Recognition of a Burkholderiaceae HAD domain by a minibinder

The target was a HAD domain-containing protein from Burkholderiaceae, and the sequence used may represent one domain of it. Its site combined short strands and loops, bearing aromatic and charged side chains, with a neighbouring helical surface.

Target sequence: MSRIESLAGEVSGQYAALEPAGRRVSALAHPVAPTKRVTRPGGAPDGPEGRLPVLFLDYDNVLHPCDAFRTRYGIRPTDPRAGLFQFARVLEELLSPYPQLRIVLSTSWVEILGFTRARDRLPLPSLRDRVIGATYHSKHPAAHLWMQLSRGAQVRRCVARHGLQNWVAIDDRDDGFDGVEKHLVKCQPGIGLGDGAVQCRMTDRLADLCPACR

Starting binder, 63 residues: MKYSFEYEVKKPYKIKLKINPDDSKTPIEFDVPLFKNLKDLTKEEIRKKAKKIAESILELLKK

Co-folded model of the target and the binder:
């Protein structure tokens, strides 16, 4: 399908630099001694690892107020005035009371870039160090269909596979969360964590999720 | 500056974008992998996304 549209506008400003690939600090990325659990957030069902509080973290319209896309010049925000990950410090502050809370990436950036590169795009070590995995994994059954799943299906497959009991998702999508809506902190597209109401809901949800971590 | 653009959805996750700036003889062509599945978007939403991408690229390339 082709469409022609004439637009006039001014083009100015600088793109915020993307973080270079950084150190990997996720235990899920490396251990040779631990077996196949490296790439999963949890272990046996109903064990202590299943009680680990987990945040499923999206990027676009959460950590910055727009979508992103790839070019031969790098990853760009669709709003050239936005900075990729401009709300990362907002998330850092929200999570700071809960040092035990871990992050599982629910962003399509993992399917596009791979886990290590997607994790390393987070600009703050305090966030990168919390990351233990992703909902996308290239070796999981039907990985080639992952992008076609609803967001809720992507998250809930990870929850079920790893027996997670204490989890919250933050995302601008709500498809597939029927029956588990209380686990979702919904962002408005174009705003993300810049929304004070979302920050308040996240604060409340984290307090409920991690009462022992206070 | 003024420009026109064309786009074609190549896959649920990719568009081909051609941008024609009024002050340039050479069109700018991109295969644009997206981080979002386009199957859930209306034609108008896809058009708006393609327009925003075109404008972001032009901002990057302005001298």
């Amino acid at each position: 399908m082709s469409r022609i549209e004439s637009l006039a506008g001014e083009v100015s400003g600088q793109y915020a630099a993307l973080e270079p690939a950084g150190r990997r600090v996720s235990a899920l990325a490396h251990p040779v001694a631990p077996t196949k659990r490296v790439t999963r957030p949890g272990g046996a069902p109903d064990g202590p690892e299943g009680r680990l509080p987990v945040l499923f973290l999206d990027y676009d319209n959460v950590l910055h107020p727009c979508d992103a896309f790839r070019t031969r010049y790098g990853i760009r925000p669709t709003d050239p005035r936005a900075g990729l990950f401009q709300f990362a410090r907002v998330l850092e502050e929200l999570l700071s009371p809960y040092p035990q809370l871990r992050i599982v990436l629910s962003t399509s950036w993992v399917e596009i870039l791979g886990f290590t590169r997607a994790r390393d795009r987070l600009p703050l070590p305090s966030l990168r160090d919390r990351v233990i995995g992703a909902t996308y994994h290239s070796k999981h059954p039907a990985a080639h269909l992952w992008m076609q799943l609803s967001r809720g299906a992507q998250v809930r497959r990870c929850v079920a596979r790893h027996g997670l009991q204490n989890w919250v998702a933050i995302d601008d999508r709500d498809d597939g969360f029927d029956g588990v809506e209380k686990h979702l902190v919904k962002c408005q597209p174009g705003i993300g964590l810049g929304d004070g109401a979302v920050q308040c809901r996240m604060t409340d949800r984290l307090a409920d999720l991690c009462p022992a971590c206070r | 500056m003024k420009y026109s653009f064309e786009y074609e959805v190549k896959k649920p996750y990719k568009i081909k974008l051609k941008i024609n700036p009024d002050d340039s003889k050479t069109p700018i062509e991109f295969d644009v992998p997206l981080f979002k599945n386009l199957k859930d978007l209306t034609k108008e939403e896809i058009r708006k996304k393609a327009k925003k991408i075109a404008e972001s690229i032009l901002e990057l390339l302005k001298k």

At the outset, the binder's third strand and its helix lay against the target's stretch from Asp67 to Pro80, while binder loops reached toward target Trp109, Ile112 and Met147. Each candidate was made from the incumbent, the best design up to that point. All structures and binding outcomes here were predicted from modelled interfaces, not measured.

1. The first candidate carried Y13V+K62W, both in loops. Binder Tyr13 had rested on target Met147, while Lys62 had no steady partner. Predicted binding was weaker, and the starting design was retained. The candidate could not be placed reliably on the target, so neither mutation could be singled out.

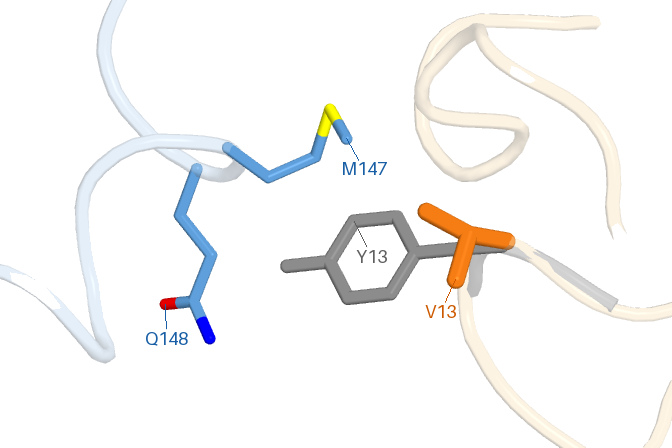
Y13V near target Met147 and Gln148, with the variant laid onto the earlier pose, the old side chain gray, the new one orange and target residues blue. These views use one predicted model apiece and draw its polar contacts as dashes; the text goes by what most predictions agree on, which may be fewer bonds.

2. N37H+K51V replaced a loop asparagine that hydrogen-bonded to the backbone of target Met147 and a helix lysine with no lasting contact. By the model, this candidate was less likely to bind, and it was dropped. Loss of the hydrogen bond may have contributed, but the pose was uncertain and the mutations were not separated.

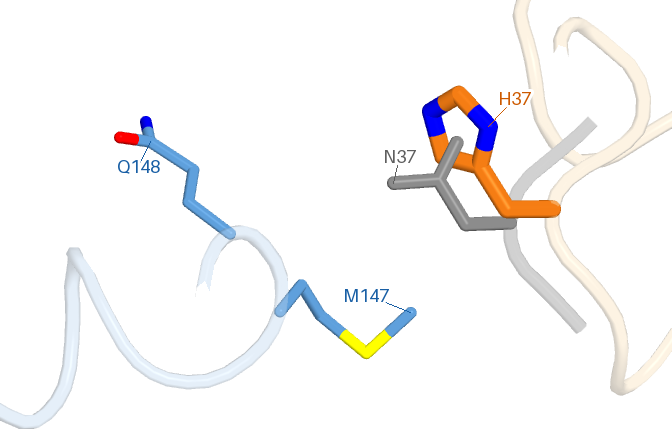
N37H beside target Met147 and Gln148.

3. Y13R changed only the loop tyrosine lying against target Met147. Predicted affinity increased greatly, and the candidate became the incumbent. Binder Arg13 kept that contact, touched target Ile112 and formed a salt bridge with Glu111. Arginine probably suited this patch because its aliphatic stem could cover nonpolar surface while its tip met the carboxylate. The pose also shifted: binder Met1 engaged target Val11 and Tyr15, binder Asp40 left the like-charged target Asp175, and binder Asn37 lost its hydrogen bond.

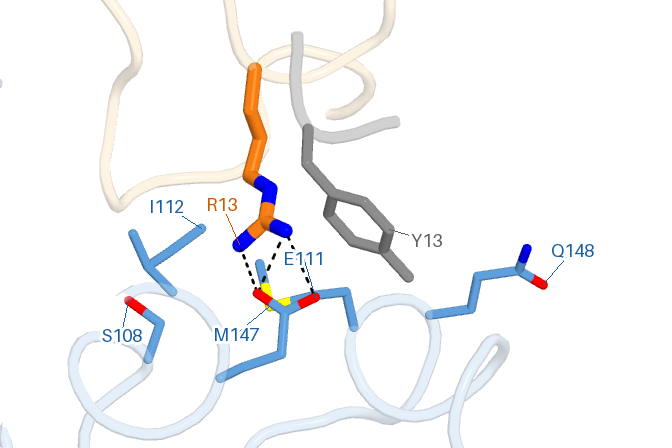
Y13R among target Ser108, Glu111, Ile112, Met147 and Gln148.

4. N37F put an aromatic ring in place of the loop asparagine, which now simply leaned on target Met147. The mutation was predicted to be strongly deleterious and was discarded. Phe37 still touched Met147, but binder Arg13 no longer did, and binder Glu6 and Glu8 lost hydrogen bonds to target Ser6 and Ser2. A bulky ring may have crowded the surface shared with Arg13.

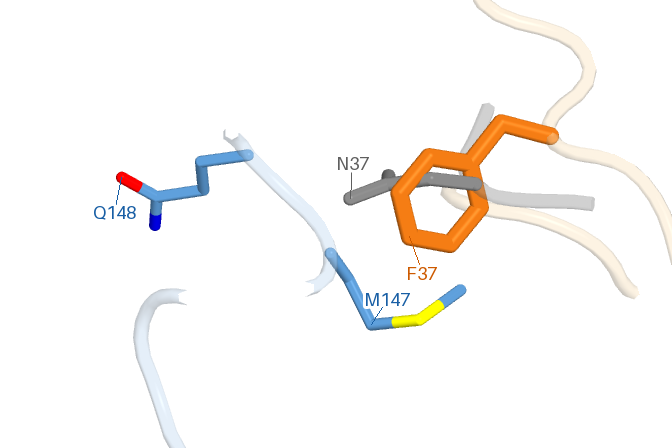
N37F next to target Met147 and Gln148.

5. D23M+F35Y altered two loop residues. Binder Asp23 only grazed target Tyr15, whereas Phe35 sat among target Ala68, Phe69, Arg70, Ile75, Trp109 and Ile112, its backbone hydrogen-bonded to Ser108. Predicted binding was far weaker, and the incumbent stood. No dependable pose emerged. Burying a hydroxyl in a largely nonpolar pocket was a plausible cost, although an effect of D23M could not be excluded.

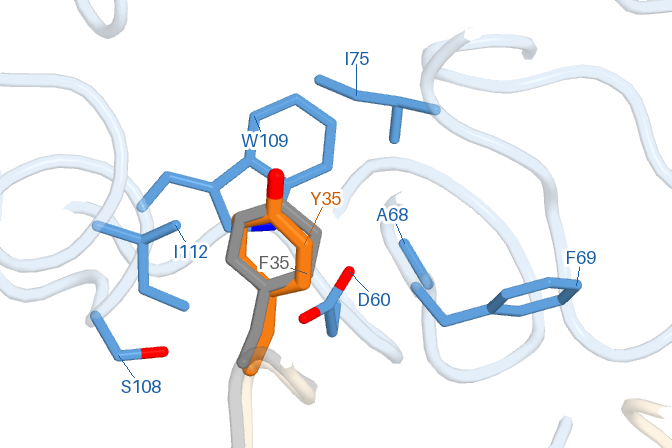
F35Y with target Ala68, Phe69, Ile75, Trp109 and Ile112.

6. K49H exchanged a helix lysine that formed a salt bridge with target Asp67. The candidate was much more likely to bind, by the model, and was carried forward. His49 lay against Asp67 without the salt bridge, and the links from binder Lys36 to target Asp172 and from binder Lys62 to target Ser12 disappeared. A compact ring may have fitted better than a flexible lysine, but the contacts did not explain so large a gain.

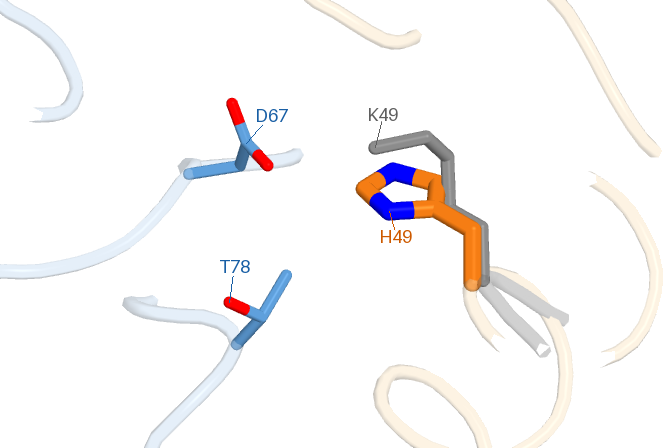
K49H near target Asp67 and Thr78.

7. E59V removed the charge from a helix position touching target Pro80. Predicted affinity hardly moved, and the incumbent remained. Val59 met both Pro80 and target Tyr15, and binder Phe30 gained contact with target Thr71. Other contacts lapsed, including the backbone pairing of binder Val9 with target Arg3, so gains and losses may have cancelled.

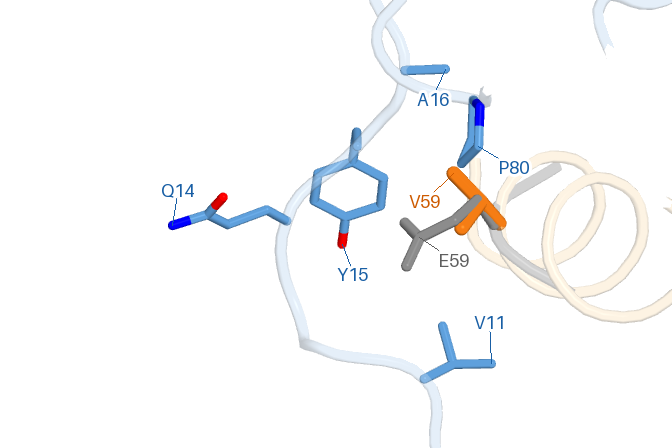
E59V with target Val11, Gln14, Tyr15, Ala16 and Pro80.

8. D22E lengthened an acidic loop residue that had no regular contact with the target. It was predicted to be neutral and was not kept. Glu22 likewise found no partner. The pose shifted, and the binder's first three residues lost contacts with target Gly9 to Val11, apparently at little net cost.

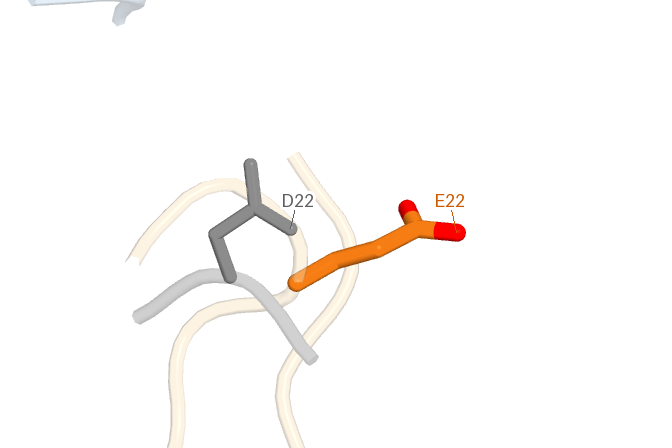
D22E, with the old binder laid onto the new pose and no target residue close enough to draw.

9. R13K+E29I changed the loop arginine that engaged target Glu111, Ile112 and Met147, along with a third-strand glutamate whose backbone bonded to target Arg72. Predicted binding was about the same, leaving the incumbent in place. In a shifted pose, Lys13 lost Ile112 but kept Met147 and the salt bridge, and Ile29 preserved the backbone bond. This suggested that a long, positive side chain mattered more at position 13 than arginine specifically.

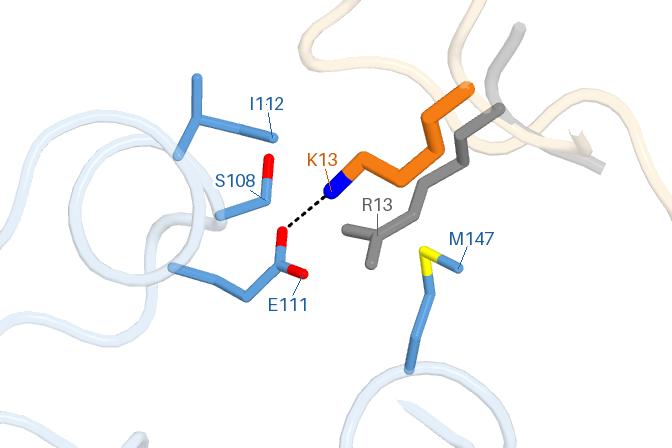
R13K among target Ser108, Glu111, Ile112 and Met147.

10. Y3L replaced a first-strand tyrosine that paired with the backbone of target Gly9 and lay along Gly9, Glu10 and Val11. Predicted affinity decreased, and the mutation was rejected. Leu3 held no stable contact, the pose moved, and binder Met1 and Phe5 lost backbone bonds to target Val11 and Leu7. The flat ring may have steadied this strand pairing, although D22E had loosened part of it without penalty.

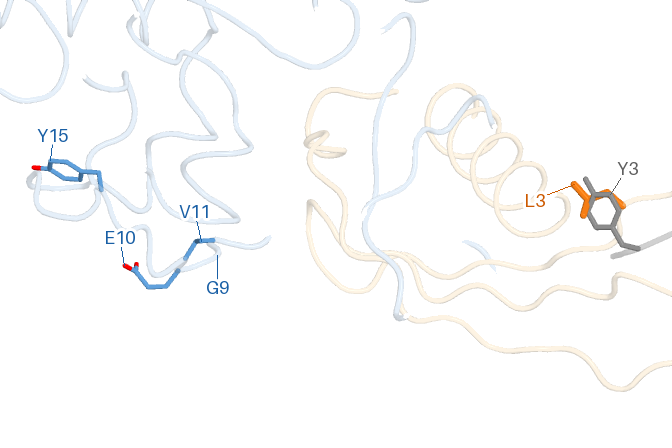
Y3L beside target Gly9, Glu10, Val11 and Tyr15.

11. P33T+I53V involved a third-strand proline, which touched target Arg70 and paired with its backbone, and a helix isoleucine resting on target Phe69. The pair was predicted to be beneficial and gave the new incumbent. Thr33 kept the backbone bond and reached target Ile112, while Val53 stayed on Phe69. Binder Phe35 gained a backbone bond with target Ala68, and binder Val32 took over from Ile57 against target Thr71. Removing proline may have allowed more regular strand pairing, or the smaller valine a closer approach; their contributions were not separated.

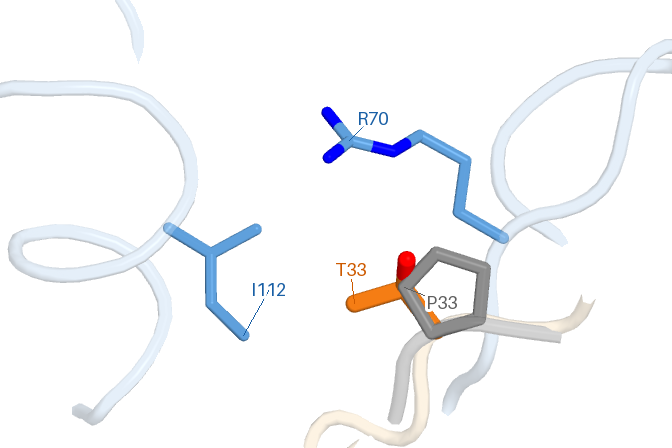
P33T near target Arg70 and Ile112.

12. L60E introduced an acid where a helix leucine lay against target Tyr73 and Arg76. By the model, the candidate was about as likely to bind as the incumbent, which stayed. Glu60 traded those contacts for a salt bridge with Arg76, and binder Val32 left target Thr71. The charge pair probably made up for the lost packing.

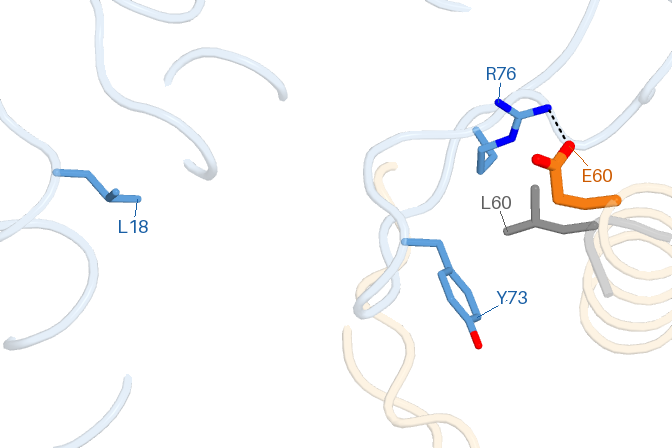
L60E with target Leu18, Tyr73 and Arg76.

13. S56A trimmed a helix serine that touched target Phe69 and Thr78 and hydrogen-bonded to the backbone of Pro77. Predicted affinity was essentially unchanged, and serine was retained. Ala56 kept both packing contacts without the hydrogen bond, which had perhaps been worth little more than a bond to water.

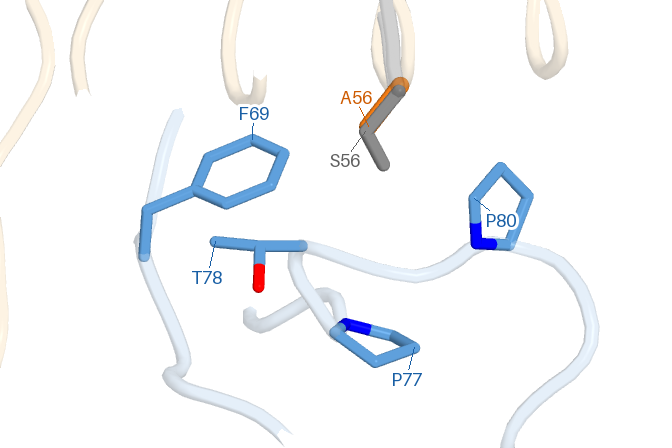
S56A among target Phe69, Pro77, Thr78 and Pro80.

14. E55Y placed a ring at a helix position with no persistent target contact. The prediction was neutral, so the incumbent held. Tyr55 reached target Pro80 as the pose shifted. Aromatic rings often stack well on proline, but this contact may have been too peripheral to matter.

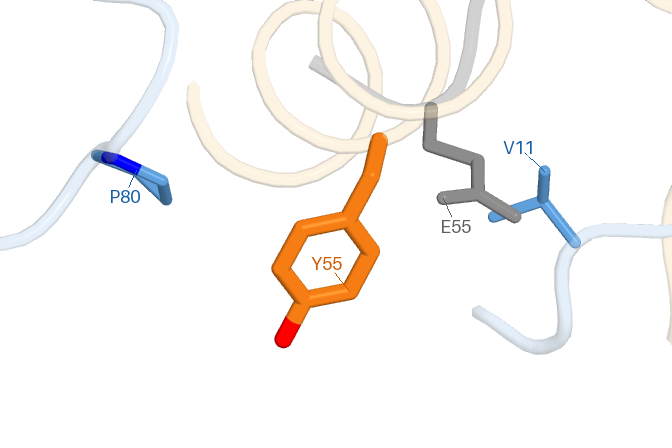
E55Y near target Val11 and Pro80.

15. K14L+E29P replaced a second-strand lysine close to the like-charged target Arg70 and the glutamate whose backbone bonded to target Arg72. Predicted binding was neither clearly stronger nor weaker, and the pair was set aside. In a shifted pose, Leu14 made no steady contact and Pro29 kept the bond. Any repulsion relieved was probably small.

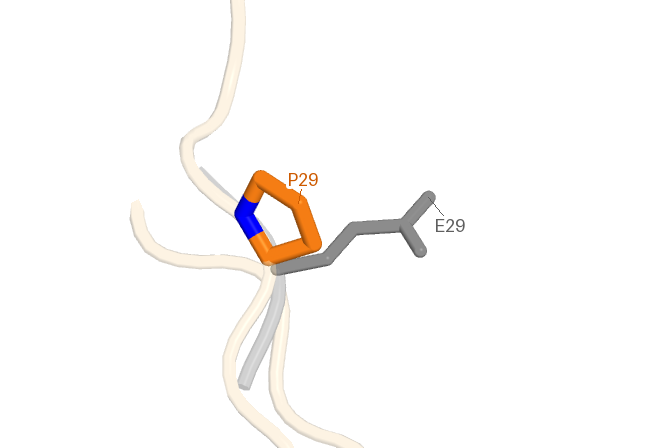
E29P, with no target residue near enough to be shown.

16. E59V was made again, now on the incumbent carrying P33T+I53V, where binder Glu59 still touched target Pro80. Once more it was predicted to be neutral and was not adopted. Val59 maintained the contact, which seemed to have no need of a charge.

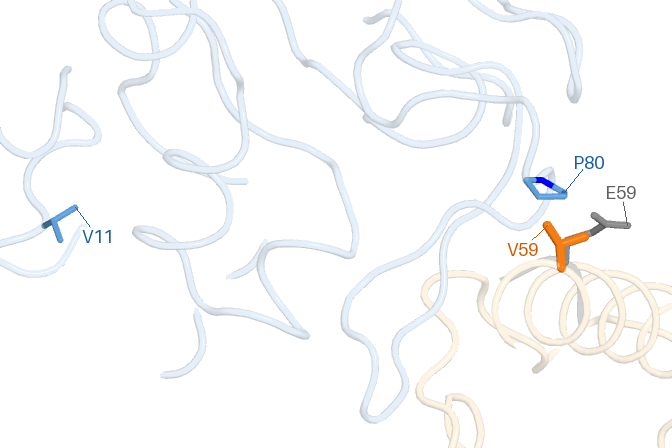
E59V beside target Val11 and Pro80.

17. E29P alone altered the third-strand residue bonded through its backbone to target Arg72. Predicted affinity stayed level, and the incumbent was unchanged. The bond survived a shift in pose that brought binder Arg47 near the like-charged target Arg3. Proline lacks an amide hydrogen, so the bond presumably used the carbonyl, which any residue could supply.

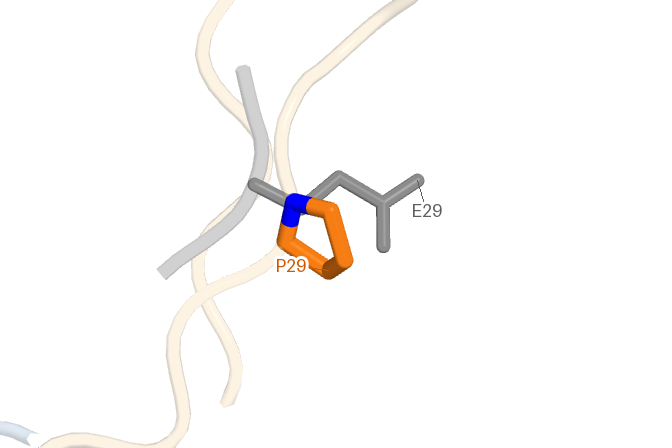
E29P in close-up, with no target residue within drawing range.

The best design overall was candidate 11, which carried Y13R+P33T+K49H+I53V. Its predicted binding was far stronger than that of the starting design, and its interface was modelled with confidence.

Final sequence: MKYSFEYEVKKPRKIKLKINPDDSKTPIEFDVTLFKNLKDLTKEEIRKHAKKVAESILELLKK

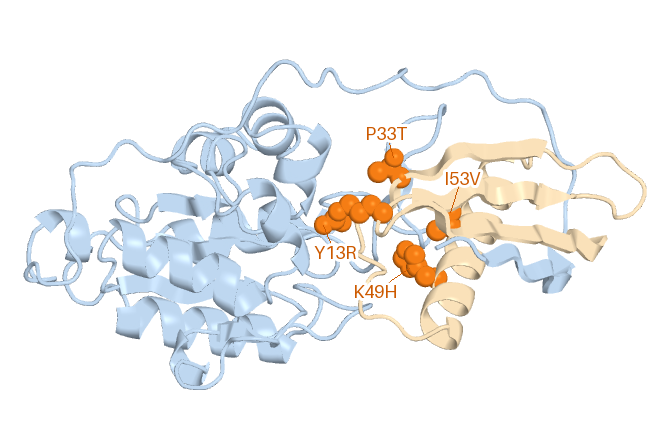
The final complex, with the target pale blue, the binder pale orange and side chains that differ from the start as orange spheres.

The predictions favored a binder that paired its backbone with target Ala68 and Arg70, seated Phe35 in the pocket lined by target Ile75, Trp109 and Ile112, and covered target Phe69 with aliphatic residues at positions 32, 53 and 57. The largest gains came from a long, positive side chain at binder position 13, facing target Glu111, and from histidine at 49, against target Asp67. Binder Thr33 and Val53 helped as a pair. Binder positions 22, 29, 55, 56, 59 and 60 tolerated the substitutions tried, and a new contact there brought no predicted advantage. The changes to avoid, by the model, were phenylalanine in place of the small, polar Asn37 and leucine in place of Tyr3. Y13V, N37H and F35Y also warranted caution, although each was seen only alongside another mutation.